Substitutions in a minibinder against a bacterial transporter

Target sequence: MLTELDEILKSLAPETDSQQYVFCQVPGDVTAYLEWAPVAIIQEREGSTLILTESAAREAGLEYADTFHRITLMVHSSLQAVGLTAAVSGRLAQAGIAANMVAGYCHDHIFVPAERAEEALGLLSGF

Starting binder sequence: GKYSNKININFPVPFDEDFEERLEKRLADLAEAVEVLKDFSSEIELRIYEFGDAVYIRGSFYLK

Predicted complex (target, then binder):
Amino acid sequence: MLTELDEILKSLAPETDSQQYVFCQVPGDVTAYLEWAPVAIIQEREGSTLILTESAAREAGLEYADTFHRITLMVHSSLQAVGLTAAVSGRLAQAGIAANMVAGYCHDHIFVPAERAEEALGLLSGF
Amino acid sequence: GKYSNKININFPVPFDEDFEERLEKRLADLAEAVEVLKDFSSEIELRIYEFGDAVYIRGSFYLK
């Protein structure tokens, strides 16, 4: 008999878009960068991490290293059970795929290295 | 690279009418992730802090 978690994992509906994303660090005040529409801002003791499309980062003159693809889990957060994050991250870790997982209000977003994105999408589609 | 050898998990928990319930769920979510990821990790860093209108629950799992 399948558990509620098992049913949700089969319904994750992972999707990617046609964009490449980058991570940038900026000091202090992030308001100067809001015009570039960062998809996430993570404030840290050292400053702020911005997640932006690669094109927006270039226009803003921000430095970055690696590029990432975003996989969004289209299952709504209100339907998610405890254990989903562990199962998803565990599968990626087992494959050696680095990930940055950001929980949005409505959906989880997973940023993976661009060169591993097709593999990651397949793994997350195969629960 | 800085992002190429780890899994980061980021759970913002806004101060809204569901705060206490969502906080409890996110702590349970992180605990389950630790139980799974500890076998793949050489180092684990967990952080919980308030910023603005939310509490952030974060984990960094450095892959072996």

The site on the transporter comprised a strand (A99 to A103), a neighboring helix (T85 to Q94) and a flank around I42, Q43 and E44. The first strand of the 64-residue binder paired with the target strand, its helix lay against the target helix, and its other strands reached the flank. All structures and binding outcomes were computed, not measured. Below, substituted residues belong to the binder, and the residues they contact belong to the target.

(1) I7->W/E32->L. Strand residue I7 packed against S89 and A93, while E32 grazed V82 and A86. With these substitutions, the starting design was predicted to be by far the better binder. W7 reached L92, A99 and M101, and L32 met V82, but binder L63 lost A93. The bulky indole may have disturbed neighboring packing.

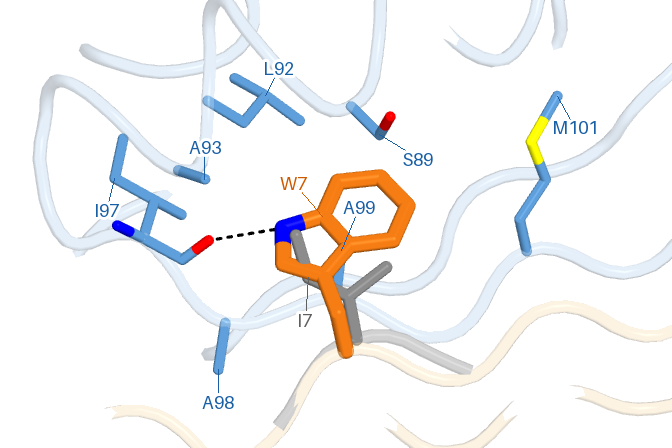
I7->W near target S89, L92, A99 and M101, with the old side chain gray, the new one orange and target residues blue. These views use one predicted model apiece and draw its polar contacts as dashes; the text counts only contacts that most of the models share.

(2) N10->E/V36->Y. N10 hydrogen-bonded to the backbone of M101 and A103, and helix residue V36 rested on A86. Once both were replaced, the modeled interaction weakened greatly. No reliable pose emerged, so a charge beside the paired strands and a large ring between the helices both remained possible causes.

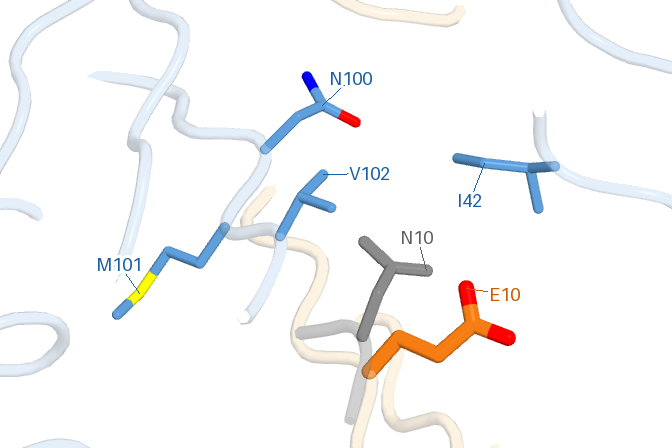
N10->E near target I42, N100, M101 and V102.

(3) K25->R/A28->V. In the helix, K25 brushed Q80 to V82, and A28 packed against V82. Modeling this pair appeared to leave binding essentially unaffected. R25 made no lasting contact and V28 kept the same partner, suggesting a tolerant edge.

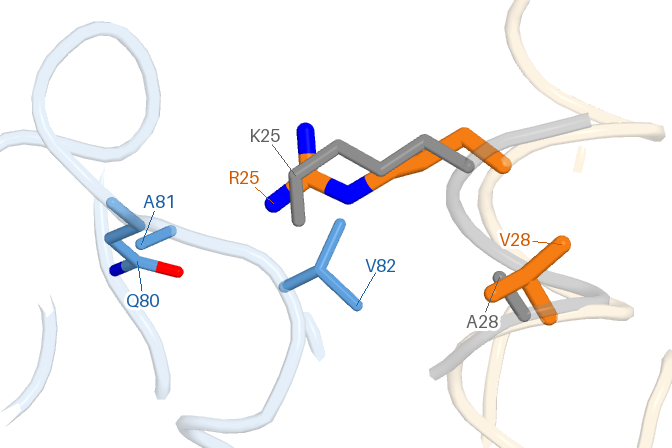
K25->R/A28->V near target Q80, A81 and V82.

(4) Y3->R/R58->D. Loop residue Y3 lay against F23 and F68, and R58 formed a salt bridge with E44. The substitutions produced weaker predicted binding. R3 only grazed D66, and D58 had no stable partner. Lost aromatic packing, or an acid placed near E44, could account for this.

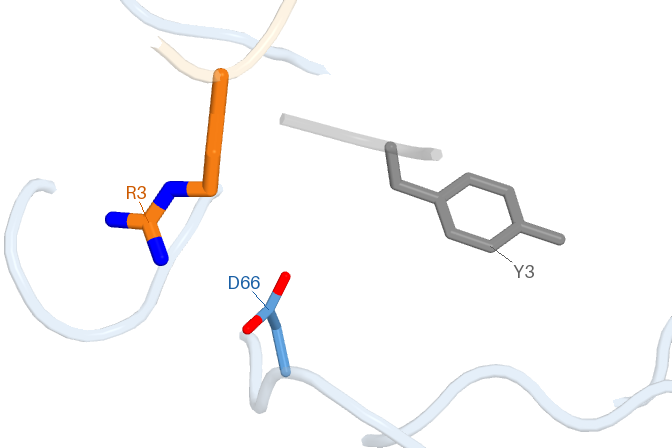
Y3->R near target D66, with the old binder laid onto the new pose.

(5) L37->H/F40->Y. Along the helix, L37 contacted S89, and F40 covered A93 and Q94. In simulations, the mutant was predicted to bind about as favorably as the best design so far. H37 added a hydrogen bond to S89 for no evident net gain, and Y40 preserved the ring's packing.

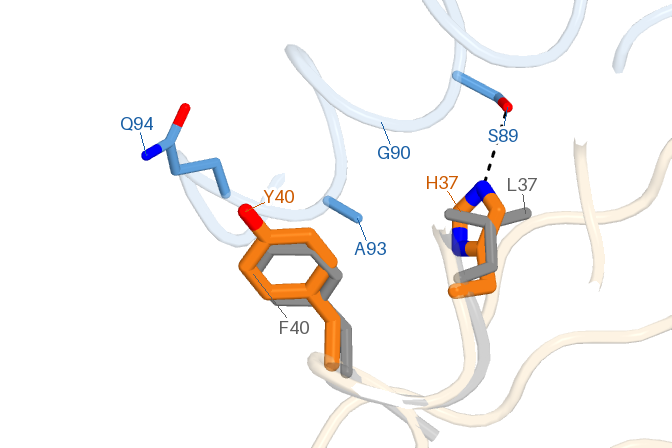
L37->H/F40->Y near target S89, A93 and Q94.

(6) F40->D/L63->V. F40 and the last strand's L63 both packed against A93, with F40 also touching Q94. Binding was expected to fall sharply in this mutant. V63 retained A93, but D40 disengaged and binder Y3 lost its aromatic partners. A short, charged side chain probably could not replace the ring's nonpolar cover.

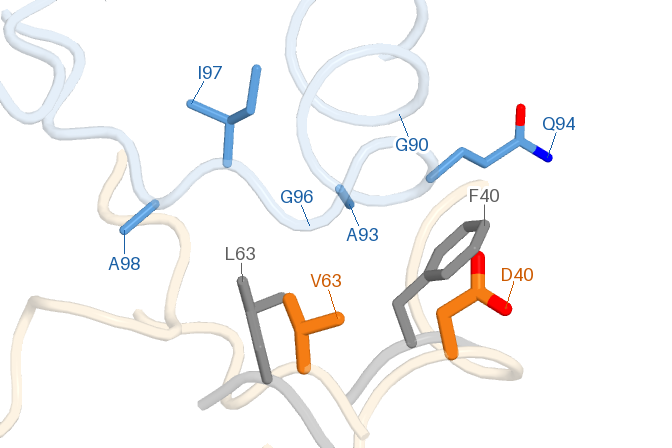
F40->D/L63->V near target G90, A93 and Q94.

(7) D29->N/A33->T. Helix residue D29 skimmed A81 to G83, and A33 sat against A86. With both replaced, the best design so far remained the better predicted binder. N29 and T33 gained hydrogen bonds to the backbone of G83 and A86, respectively, so the contacts did not explain the decline.

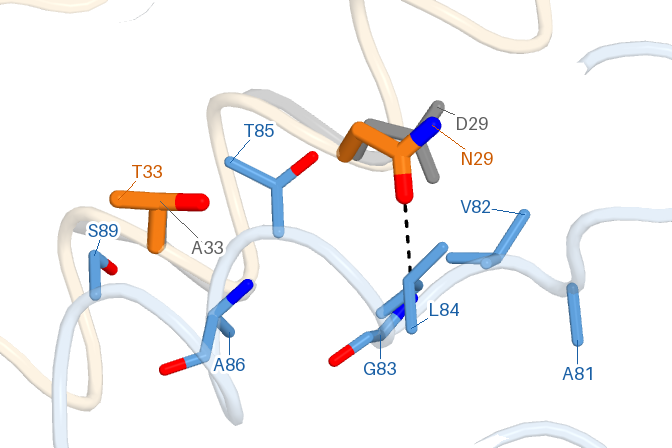
D29->N/A33->T near target G83, T85 and A86.

(8) K6->Y/F40->Y. K6 paired with A99 through its backbone, and F40 lay over A93 and Q94. After these substitutions, the computed interaction persisted much as before. Y6 kept the pairing and added contacts with A98 and N100, although binder Y3 lost F23. Y40 again behaved like phenylalanine.

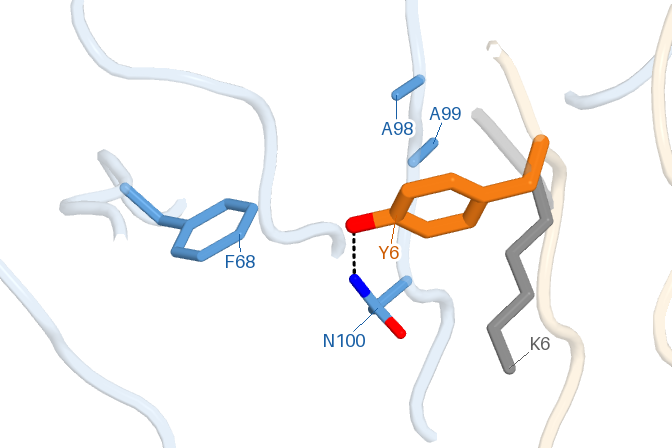
K6->Y near target A98, A99 and N100.

(9) D16->L/E32->N. Loop residue D16 lightly touched Y105, as E32 did V82 and A86. The modeled changes had little apparent effect on binding. L16 packed against Y105 and N32 stayed marginal, suggesting that these outlying positions contributed little.

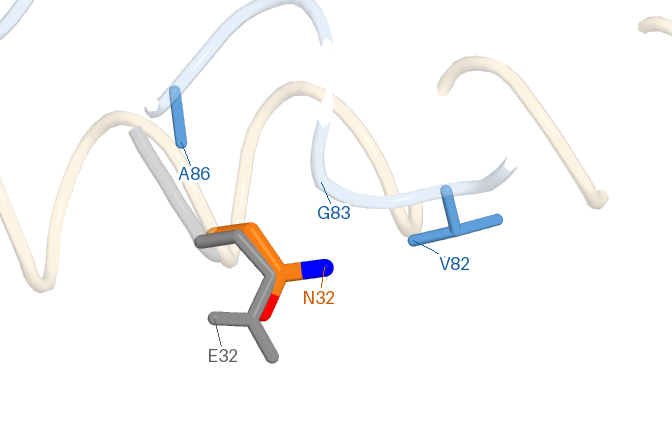
E32->N near target V82, G83 and A86.

(10) R22->N/L37->F. In the helix, R22 grazed Y105 and L37 packed against S89. The pair produced much weaker predicted binding. The mutant found no dependable pose. Since R22 was peripheral, crowding by F37 against the target helix seemed the likelier cause.

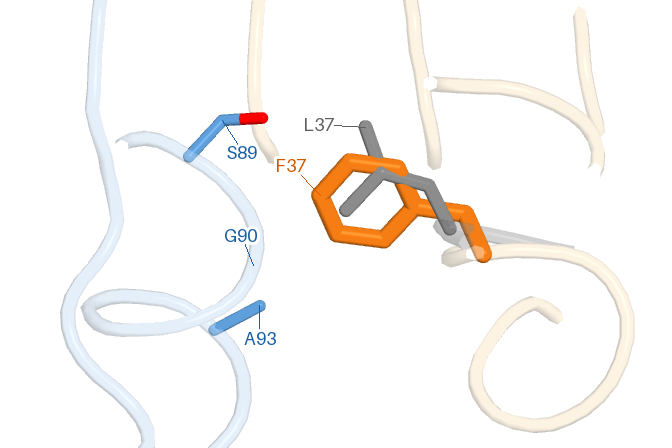
L37->F near target S89, G90 and A93.

(11) V36->I/F51->E. V36 touched A86, and F51, in the second strand, touched Q43. The simulated mutant was predicted to bind roughly as well as the best design so far. I36 kept A86, E51 contacted Q43 and E44, and binder Y56 engaged Q43. A ring at position 51 therefore appeared dispensable.

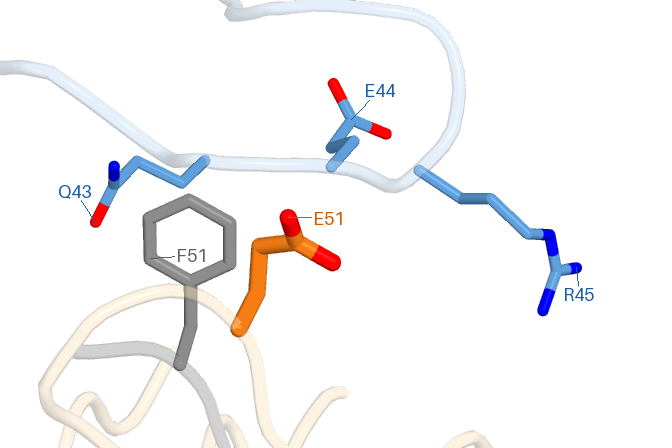
F51->E near target Q43, E44 and R45.

(12) N5->Q/I9->V. Loop residue N5 brushed A98, and strand residue I9 packed against T85. Binding was expected to decrease relative to the best design so far. Q5 stayed marginal, while V9 touched both T85 and M101. The contacts offered no clear explanation, though valine may have filled the space less fully.

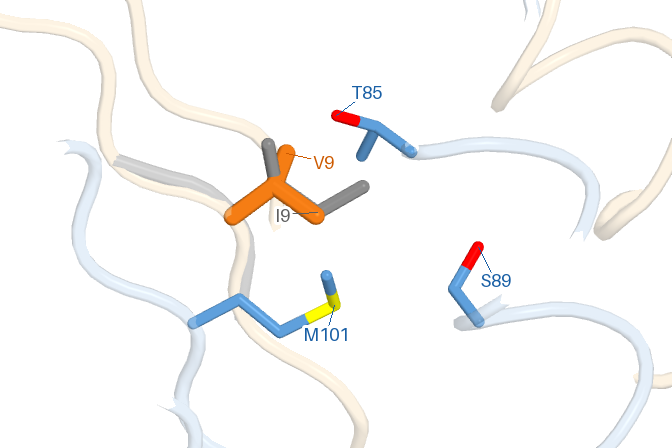
I9->V near target T85, S89 and M101.

(13) D29->W/L37->Y. D29 lay at the edge of A81 to G83, and L37 against S89. The best design so far was predicted to outperform this mutant by a wide margin. No credible pose was obtained. As in mutant 10, a six-membered ring at position 37 may have been too large, although W29 could also have interfered.

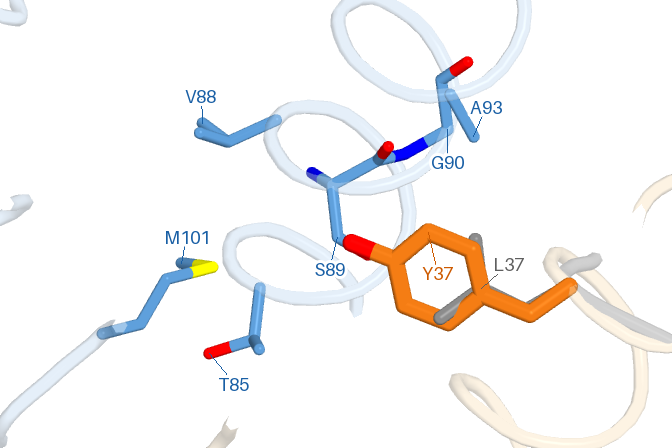
L37->Y near target S89, G90 and A93, with the mutant laid onto the earlier design's pose.

(14) N10->T/R58->I. N10 bonded to the backbone of M101 and A103, and R58 paired with E44. Once these substitutions were introduced, the modeled interaction strengthened, and both were carried forward. T10 preserved the strand pairing and packed against I42 and V102, while I58 gave up the salt bridge and only brushed I42. Binder I7 and I9 also gained packing on the target strand. Both new residues are beta-branched and may have steadied the binder's sheet, but their effects were not separated.

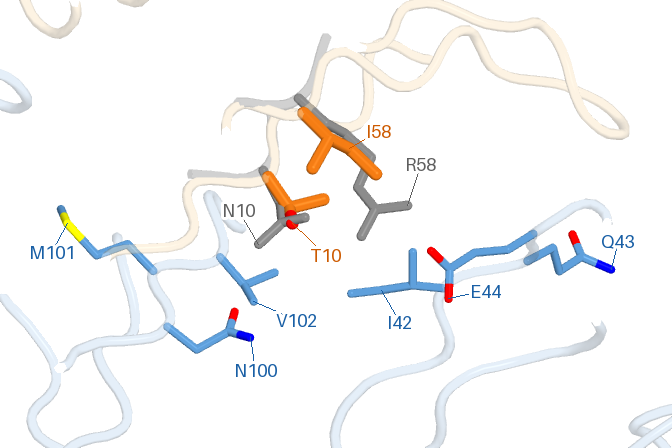
N10->T/R58->I near target I42, E44, M101 and V102.

(15) N5->F/F11->D. N5 grazed A98, and strand residue F11 packed against T85 and A103. Modeling this pair appeared to impair binding severely. No pose was well defined. Replacing an interface ring with a carboxylate, which is costly to bury, was the more plausible cause.

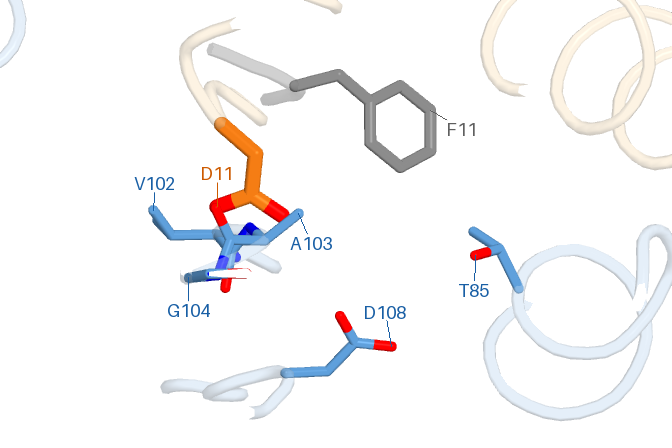
F11->D near target T85, V102 and A103, with the mutant laid onto the earlier design's pose.

(16) S4->R/F51->A. Loop residue S4 lightly contacted D66 and A98, and F51 rested on Q43. The substitutions produced tighter predicted binding, and this mutant became the best design so far. R4 formed salt bridges with D66 and E115, suggesting that a long cationic side chain suited this acidic patch. A51 still touched Q43, and the backbone of binder G52 now bonded to it, so either change could have contributed.

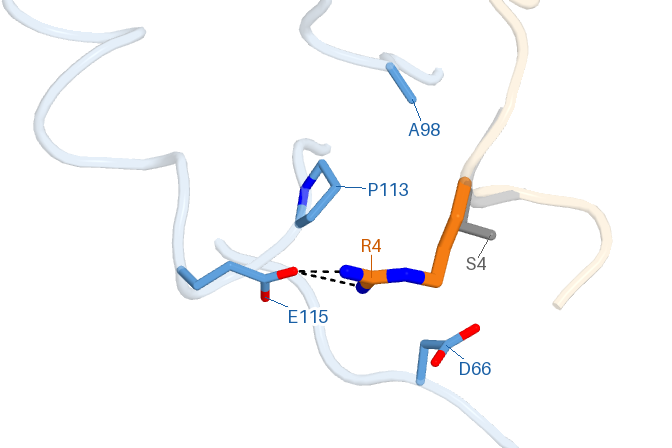
S4->R near target D66, A98 and E115.

(17) R4->A/A33->I. R4 bridged D66 and E115, and A33 sat against A86. In simulations, the mutant was predicted to bind less favorably than the best design so far. A4 lost both salt bridges, a likely cost. I33 reached T85 as well as A86, but its bulk may also have been unwelcome.

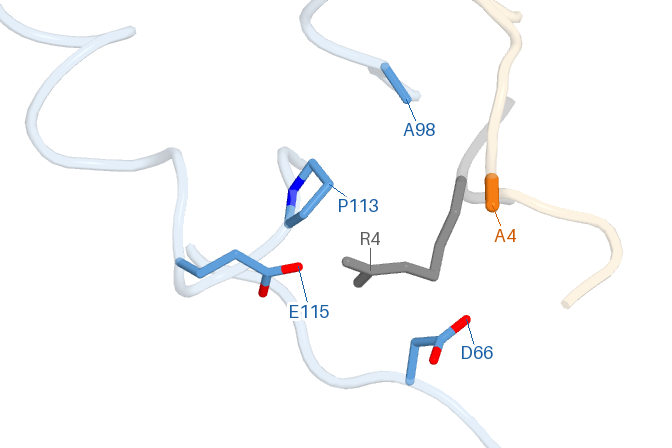
R4->A near target D66, A98 and E115.

(18) I7->V/I9->K. I7 packed against A93, A98 and A99, and I9 against T85 and M101. Binding was expected to drop steeply in this mutant. No convincing pose formed, probably because K9 brought a charge into largely nonpolar packing, perhaps compounded by the smaller V7.

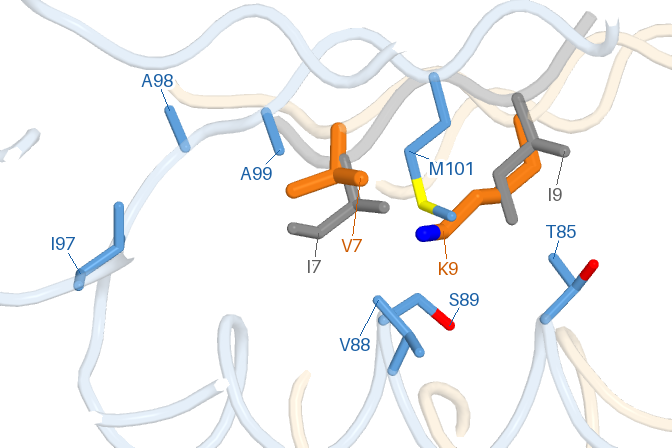
I7->V/I9->K near target T85, A99 and M101, with the mutant laid onto the earlier design's pose.

(19) R4->S/E50->P. R4 paired with D66 and E115, whereas strand residue E50 had no lasting target contact. With both replaced, the best design so far was again the better predicted binder. S4 lost the salt bridges, and binder G1 lost a hydrogen bond to D66. P50 made no contact but could have distorted its strand.

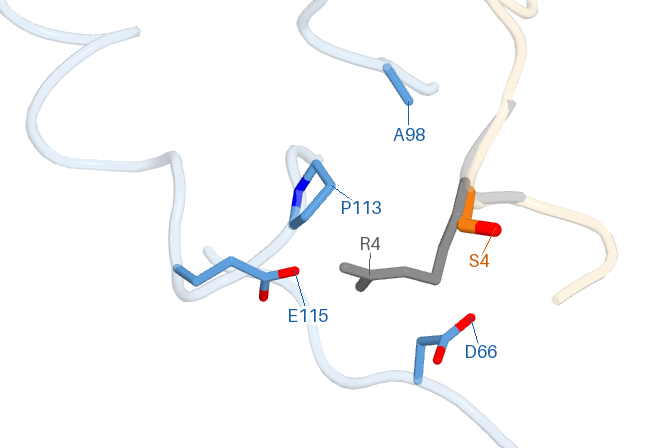
R4->S near target D66, A98 and E115.

The best design overall was mutant 16, carrying S4->R/N10->T/F51->A/R58->I. It was predicted to bind better than the starting design, with a confidently modeled interface.

Final binder sequence: GKYRNKINITFPVPFDEDFEERLEKRLADLAEAVEVLKDFSSEIELRIYEAGDAVYIIGSFYLK

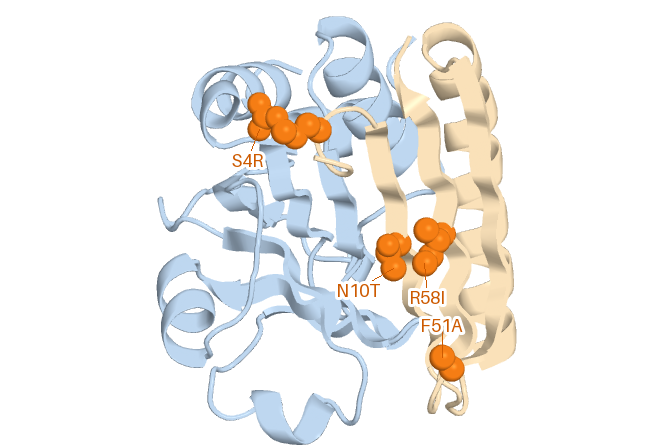
The final complex, with the target pale blue, the binder pale orange and side chains that differ from the start as orange spheres.

The predictions favored a binder strand paired through positions 6, 8 and 10 with target A99, M101 and A103. Isoleucines at binder positions 7 and 9 and phenylalanine at 11 supplied nonpolar packing, with threonine at 10 beside target I42. Against the target helix, the preferred binder residues were alanine at 33, valine or isoleucine at 36, leucine or histidine at 37, and phenylalanine or tyrosine at 40. In the binder's opening loop, the models favored tyrosine at 3 against target F23 and F68, and arginine at 4 against target D66 and E115. Neither a ring at binder position 51 nor a salt bridge from 58 was required.

The predictions argued against charges at binder positions 9, 10, 11 and 40, and against large rings at 7, 36 and 37. Added hydrogen bonds or peripheral contacts did not reliably help. Because every mutant carried two substitutions, these preferences for individual positions remained inferences.